# Mutating an antibody against a Planctomycetales DUF2007 protein

An arginine near the end of the C-terminal helix marked this site, its long charged side chain lying beside a patch of leucines and small hydrophobic residues. The target was a DUF2007 domain-containing protein from Planctomycetales, possibly just one domain of it, and the binder was an antibody Fv. Every structure and outcome here came from computation, and none from experiment.

Target sequence: MTVDPNNPEVLVRVSTLAEATAIATALSARGVEASTIGSYTAGFLAEAPGTVDVVVRQQDLVRAQGLLQELRDGTE

Starting heavy and light chains: VH: QVQLVQSGAEVKKPGASVKLSCKASGYTFTDYRMNWVRQAPGQGLEWIGRIRIEKGKTSYAQKFQGRATLTADESTSTAYMELSSLRSEDTAVYFCAREEVTEFLSELDYWGQGTLVTVSS VL: DIQMTQSPSSLSASVGDRVTITCRASQSDIALFNWYQQKPGKAPKLLIYAFEFLQSGVPSRFSGSGSGTDFTLTISSLQPEDFATYYCQQHGSGLTTFGQGTKVEIK

Structure prediction before any mutation:
Amino acid sequence: MTVDPNNPEVLVRVSTLAEATAIATALSARGVEASTIGSYTAGFLAEAPGTVDVVVRQQDLVRAQGLLQELRDGTE
Amino acid sequence: QVQLVQSGAEVKKPGASVKLSCKASGYTFTDYRMNWVRQAPGQGLEWIGRIRIEKGKTSYAQKFQGRATLTADESTSTAYMELSSLRSEDTAVYFCAREEVTEFLSELDYWGQGTLVTVSS
Amino acid sequence: DIQMTQSPSSLSASVGDRVTITCRASQSDIALFNWYQQKPGKAPKLLIYAFEFLQSGVPSRFSGSGSGTDFTLTISSLQPEDFATYYCQQHGSGLTTFGQGTKVEIK
């Protein structure tokens, strides 16, 4: 099985679109393509709150994880 | 209701120090950072620094490194900013402003009323 | 530290005008970007956070956009209560920088 380097990978899950947008924008400014995928807990039977995924290409995952840690360190 | 109530106006001479207070209420003080921002008459906003209340960790704008000291007292929910070696150009309104501790957001959502510090001979 | 340059420094506009204020960062590695409104004698008020999201209670005529080094605040139809000074703010690497402000005055 060959891993496609363009496969989407979840970098991080956050609770708000604002947080996801901040991460995706910061990654894009540093040359990493990122997108946000929001999921709402479906209907009246949902047990978990909605989350927003920040998604990168697999080839960028290690670099994106490093950049994400820099962002975390910057908010301490 | 979130409130930040700041200490009263100060008049100081050049070379003195001033210590301003900002009393927080209506939220869990240790869950947030406190920022200090000043505004000289007719001028824009200038960030001084911030303190993470729970850990006591501080960050300062380069211009204020060595002159500004941020502290907090958890038992009274009060943040403090001390500025030393005052000059006339330190005359300004000094604001405290709350920042929620999150991994990726850093907005100043509630502000104190401001404290005027006047430095004159 | 990253420098933030707002333009224009001031502008005069009429009620109903579309107003655009820009802010330029000296570096493209901005982590976060916010906008504040300040009226004379008052503390600043958070208007837009995380580039484009309206703070609670802010009218929908306000919008934020931009990426890289260029960011824009737009007021789609200026109202009497919108005459104020507007500040951009960036956050990165534990530091915060404000732009110098844009004063919006009544024509």

Numbering runs sequentially along each chain, and binder residues are always called heavy or light.

That arginine, target R72, formed a salt bridge with heavy E103 in CDR-H3. Next door, heavy F104 lay among hydrophobic residues from a target strand and two helices. Light CDR-L2 covered the helix running from target L17 to R30, while heavy R33, heavy R50 and light G94 hydrogen bonded to the backbone near the target's C terminus. This design was the first baseline, and each variant was built on, and compared with, the baseline of the moment.

## Light D to E at position 29 and S to G at position 93

With both mutations included, the binder was predicted to track the baseline closely, and neither was kept. Light D29, in CDR-L1, had hydrogen bonded to target R30 through its backbone, whereas the longer glutamate packed against that arginine. Light position 93, in CDR-L3, only grazed target G74 as either serine or glycine. One modest contact seemed to have been traded for another.

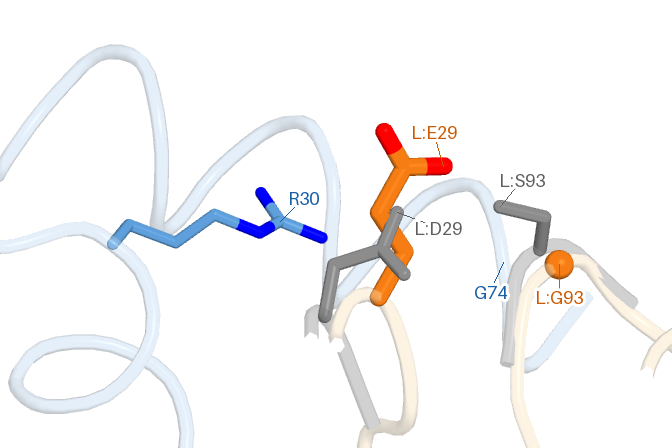
Light D to E at position 29 and S to G at position 93 beside target R30 and G74, with old side chains gray, new ones orange and target residues blue. Each close-up shows one of several predicted models, with close polar atoms joined by dashes; the discussion ignores those that don't recur across predictions.

## Light D to E at position 29 and G to K at position 94

After these mutations, the complex was expected to form less readily, so the baseline stood. Light D29 had bonded to target R30, and light G94 had made a backbone-to-backbone hydrogen bond with target G74. The variant could not be placed reliably, which left no new contacts to explain the loss or divide it between the mutations.

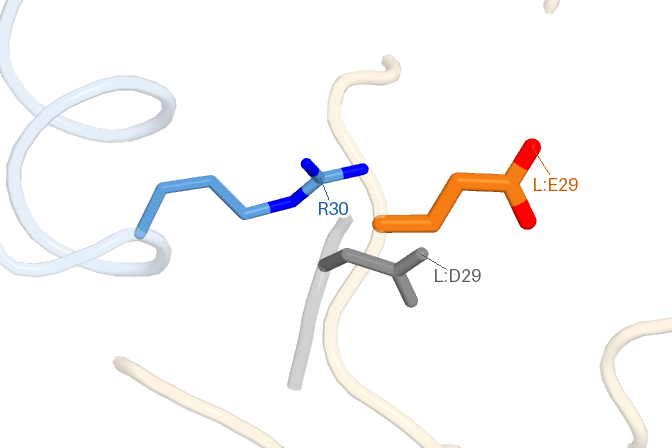
Light D to E at position 29, with target R30.

## Heavy L to N at position 105 and light F to T at position 51

This variant was weighed against the baseline, and its predicted binding was judged far worse. Heavy L105 had rested on target A18 and E19, and light F51 on A22 and T25 further along the same helix. No trustworthy pose emerged. An alanine-rich helix face offers few polar partners, so smaller, polar side chains probably covered it poorly, though neither mutation was tested alone. Both were dropped.

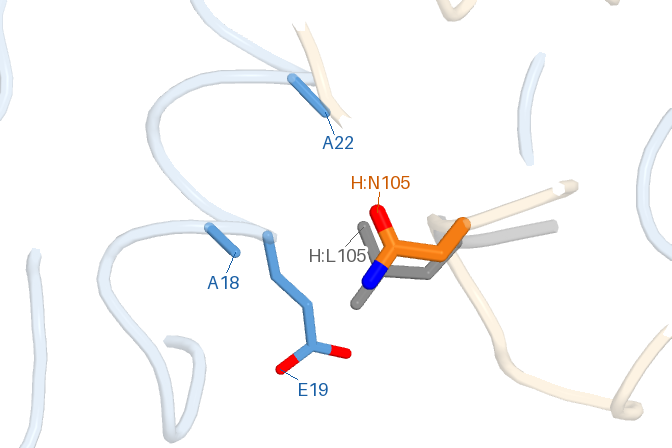
Heavy L to N at position 105, with target A18, E19 and A22.

## Heavy R to H at position 33 and R to Q at position 50

In summary, this pair was a predicted setback and was discarded. Heavy R33, in CDR-H1, had donated a hydrogen bond to the backbone of target T75, and heavy R50, in CDR-H2, to that of G74. The variant's pose was uncertain. Histidine and glutamine can donate hydrogen bonds too, but they may have lacked the reach and positive charge that suit an acidic chain end.

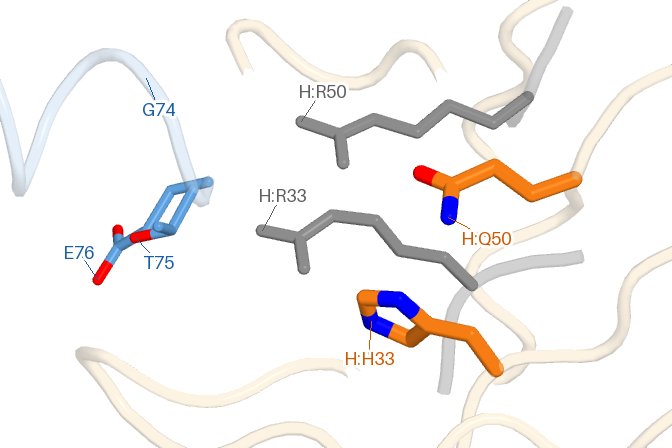
Heavy R to H at position 33 and R to Q at position 50, with target G74, T75 and E76.

## Light G to K at position 94 and T to F at position 96

As long as it carried both mutations, the binder was predicted to outbind the baseline, and this variant became the new one. Light K94 kept the glycine's backbone bond to target G74 and added packing against G74 and E76, plausibly helped by the acidic surroundings. Light position 96 had no consistent target contact before or after, while light E52 newly touched target T21. The same lysine had appeared in a poorer variant, so its value apparently depended on context, and the phenylalanine may have contributed indirectly.

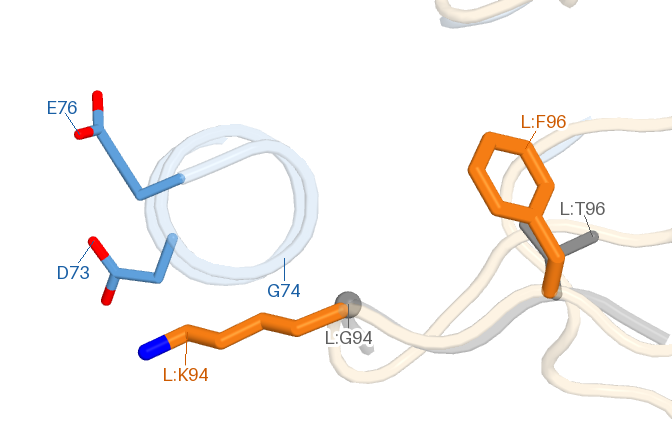
Light G to K at position 94 and T to F at position 96, with target D73, G74 and E76.

## Heavy R to F at position 33, light S to G at position 93 and light L to I at position 95

With these changes, the modelled complex formed far less readily, and none was retained. Heavy R33 had bonded to the backbone of target T75, light S93 had skimmed G74, and light L95 had made no lasting contact. The variant had no dependable pose. A phenyl ring cannot replace arginine's hydrogen bond, making that mutation a reasonable but unproven suspect.

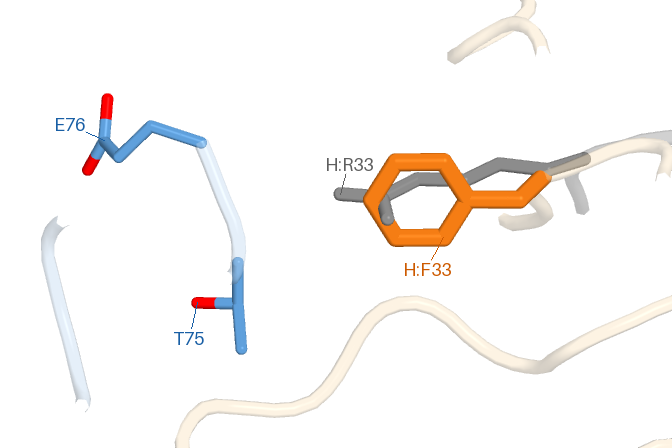
Heavy R to F at position 33, with target T75 and E76.

## Heavy F to T at position 104, light I to R at position 30 and light F to R at position 53

Set against the baseline, this variant's computed binding was far worse, and it was abandoned. Heavy F104 had packed against target V14, I23, L68 and R72. Light I30 had made a backbone hydrogen bond to target R30, and light F53 had covered L17, A18 and T21. The new complex could not be modelled with confidence. Threonine probably left the hydrophobic hollow underfilled, while the arginines brought charge to largely nonpolar surfaces, but these effects could not be separated.

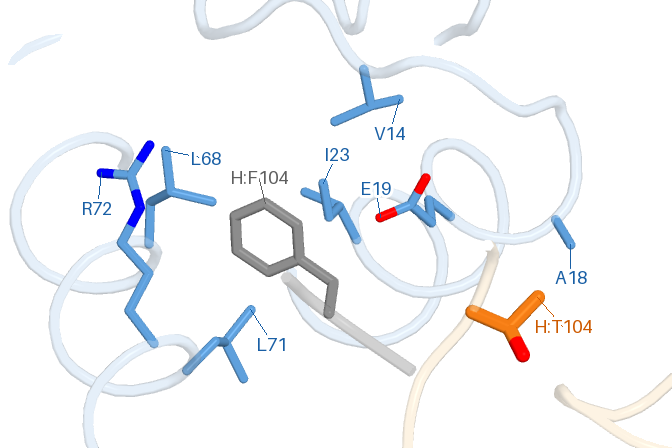
Heavy F to T at position 104, with the variant laid onto the earlier design's pose, among target V14, A18, E19, I23, L68, L71 and R72.

## Light S to G at position 93

The verdict on this single mutation was a predicted setback, so serine stayed. Where the serine had only brushed target G74, the glycine made a backbone-to-backbone hydrogen bond with T75. The contacts alone therefore did not explain the result. Glycine may have loosened CDR-L3, a cost that could have been masked when it accompanied light E29 earlier.

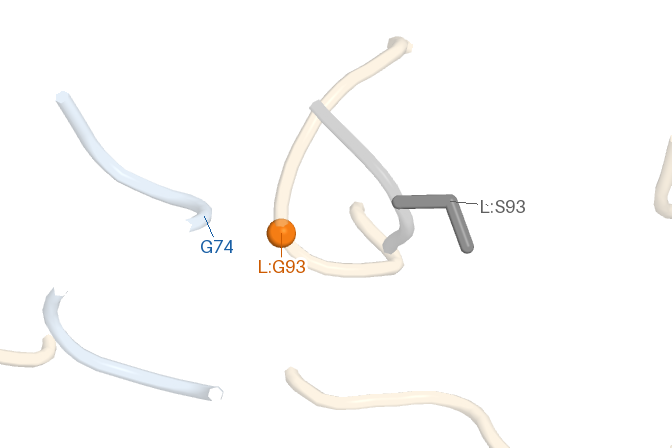
Light S to G at position 93 near target G74, with the old binder laid onto the new pose.

## Heavy S to A at position 106 and light D to E at position 29

Carrying this pair, the binder was expected to underperform the baseline, which remained in place. Heavy position 106 had no regular target contact as either residue. Light E29 made only glancing contact with target R30, and the backbone bonds from light positions 29 and 30 to that arginine both disappeared. Heavy R50 gained a bond to the backbone of target T75, perhaps too little to offset the looser hold by CDR-L1.

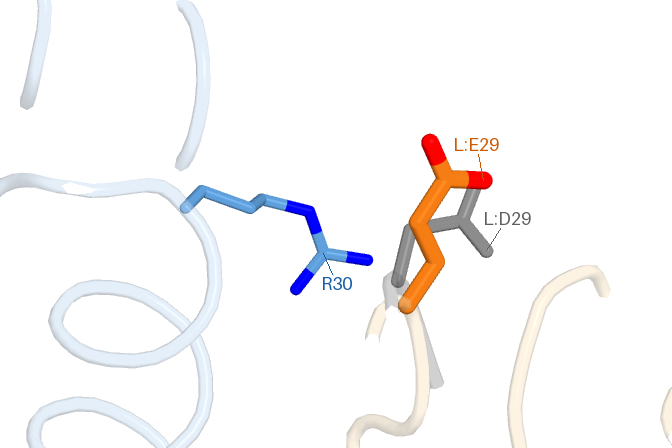
Light D to E at position 29, with target R30.

## Heavy E to Y at position 107, light D to E at position 29 and light L to I at position 95

Once these mutations were made, the complex was predicted to form more readily, and all were carried into a new baseline. Neither heavy position 107 nor light position 95 touched the target consistently, before or after. Light E29 lost the aspartate's backbone bond and merely skimmed target R30 and E70.

The gains lay elsewhere. Light I30 exchanged its bond to target R30 for packing on A26 and L27, and heavy F104 gained a backbone hydrogen bond to target E19, while light Y49 and A50 left target A18. This suggested a slight reseating of the binder, for which no single mutation could take credit.

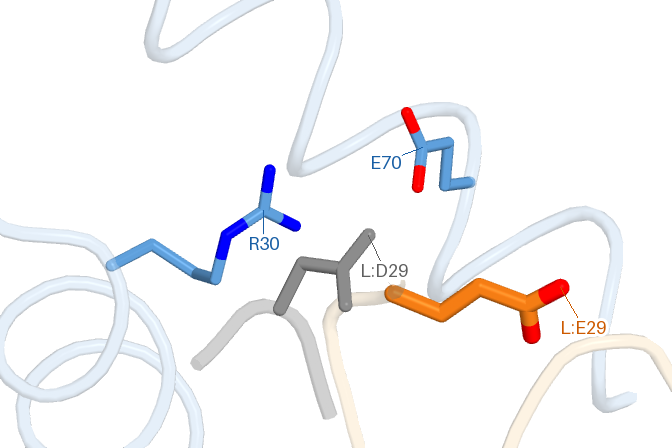
Light D to E at position 29 near target R30 and E70, with the old binder laid onto the new pose.

## Heavy R to F at position 33, heavy S to A at position 106 and light S to G at position 93

This variant was assessed against the baseline and judged far worse in predicted binding, so it was set aside. Heavy F33 only grazed target T75, without the arginine's hydrogen bond. Heavy A106 lost the serine's faint touch on T75, and light G93 brushed E70 as well as G74. Heavy T102 also lost its bond to target E19, and light I30 its packing on target R30. Lost polar anchoring was a likely cause, although the glycine had already been unfavorable by itself.

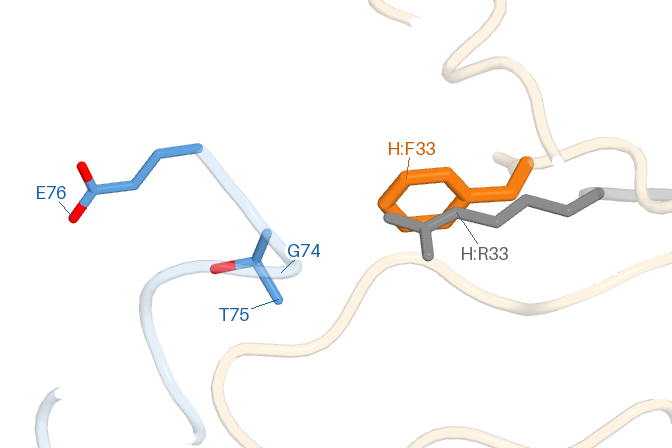
Heavy R to F at position 33, with target G74, T75 and E76.

## Light F to W at position 51

This mutation came out as a predicted setback and was not adopted. Tryptophan covered the same target residues as phenylalanine, namely A22, T25 and A26. Nearby, light S28 gained a backbone bond to target R30, but light I30 lost its packing on L27 and R30. The larger ring seemed to disturb CDR-L1 without reaching any new surface.

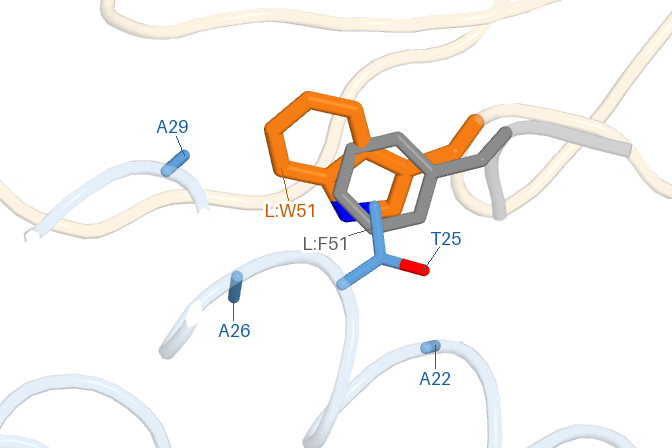
Light F to W at position 51, with target A22, T25, A26 and A29.

## Light G to A at position 92

With this alanine included, the binder was predicted to outbind the baseline, and the variant took its place. Neither residue made a persistent target contact, so the interface offered no direct explanation. Alanine restricts the backbone more than glycine and may have steadied CDR-L3, in keeping with the cost of introducing glycine next door.

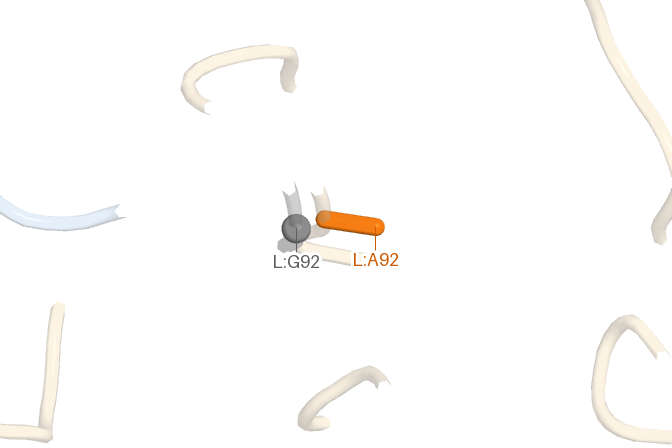
Light G to A at position 92, with no target residue close enough to be drawn.

## Heavy R to Y at position 33 and V to H at position 101

After this pair of mutations, the complex was expected to form less readily, and the baseline held. Heavy Y33 lost the arginine's bond to target T75 and found no stable contact. Heavy H101 packed on target E76, whereas valine had packed on T75. Heavy R50 gained a bond to the E76 backbone, heavy E103 packed on target R72, and heavy F104 swapped its bond to E19 for packing. Light I30 and L32 lost packing on target R30 and A22, respectively. The tail appeared to have been gripped differently, at some cost along the helix.

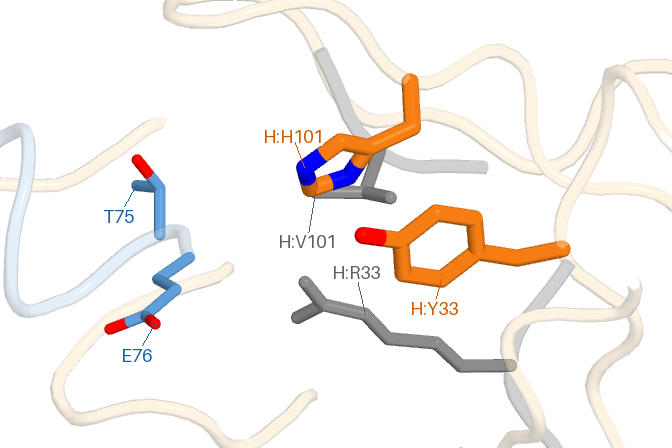
Heavy V to H at position 101 and R to Y at position 33, with target T75 and E76.

## Heavy E to N at position 103

Compared with the baseline, this variant's predicted binding was far worse, and glutamate stayed. Asparagine preserved the backbone hydrogen bond to target T75 but, being shorter and neutral, lost the salt bridge to R72. Heavy F104 also lost its bond to target E19, and new contacts between heavy R33 and target E76 did not compensate. Because the mutation stood alone, it argued strongly for the importance of the charge pair.

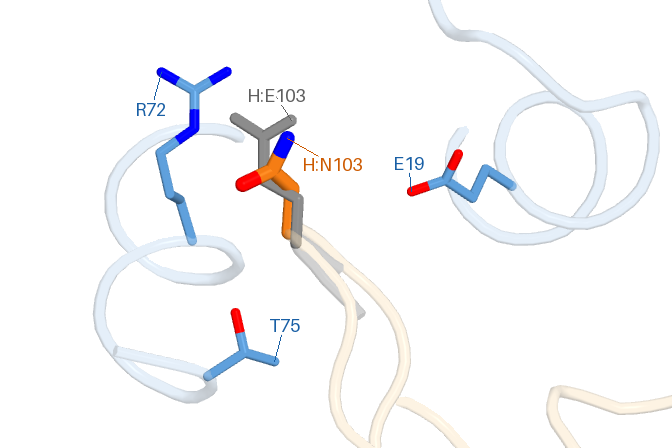
Heavy E to N at position 103, with target E19, R72 and T75.

## The resulting design

The best design was the baseline established by light G to A at position 92. It also carried heavy Y107 and light E29, K94, I95 and F96. It was predicted to bind far better than the start, with moderate confidence in the modelled interface.

Final heavy and light chains: VH: QVQLVQSGAEVKKPGASVKLSCKASGYTFTDYRMNWVRQAPGQGLEWIGRIRIEKGKTSYAQKFQGRATLTADESTSTAYMELSSLRSEDTAVYFCAREEVTEFLSYLDYWGQGTLVTVSS VL: DIQMTQSPSSLSASVGDRVTITCRASQSEIALFNWYQQKPGKAPKLLIYAFEFLQSGVPSRFSGSGSGTDFTLTISSLQPEDFATYYCQQHASKIFTFGQGTKVEIK

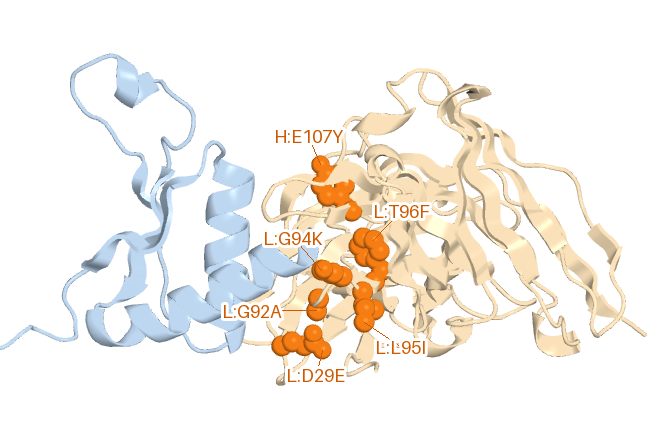
The whole final complex, with the target pale blue, the binder pale orange and side chains that differ from the start shown as orange spheres.

## What the predictions favored

Above all, the predictions favored an acidic side chain at heavy position 103, paired with target R72. Beside it they suggested a large hydrophobic ring, heavy F104, against target V14, I23, L68 and L71, although that position was never changed alone. Heavy T102 and the F104 backbone bonded to target E19.

The helical surface appeared to suit nonpolar residues: heavy L105 and light F53 near target A18, light F51 over A22, T25 and A26, and light I30 and L32 between the helices. The target's tail took hydrogen bonds from heavy R33 and light H91, with packing from heavy V101 and light K94. Behind these contacts, alanine was preferred to glycine at light position 92.

The predictions discouraged neutralizing heavy E103, enlarging light F51 to tryptophan and placing glycine at light position 93. Every variant that replaced heavy R33, or made the hydrophobic contact residues polar, also fared worse, though always with other mutations present.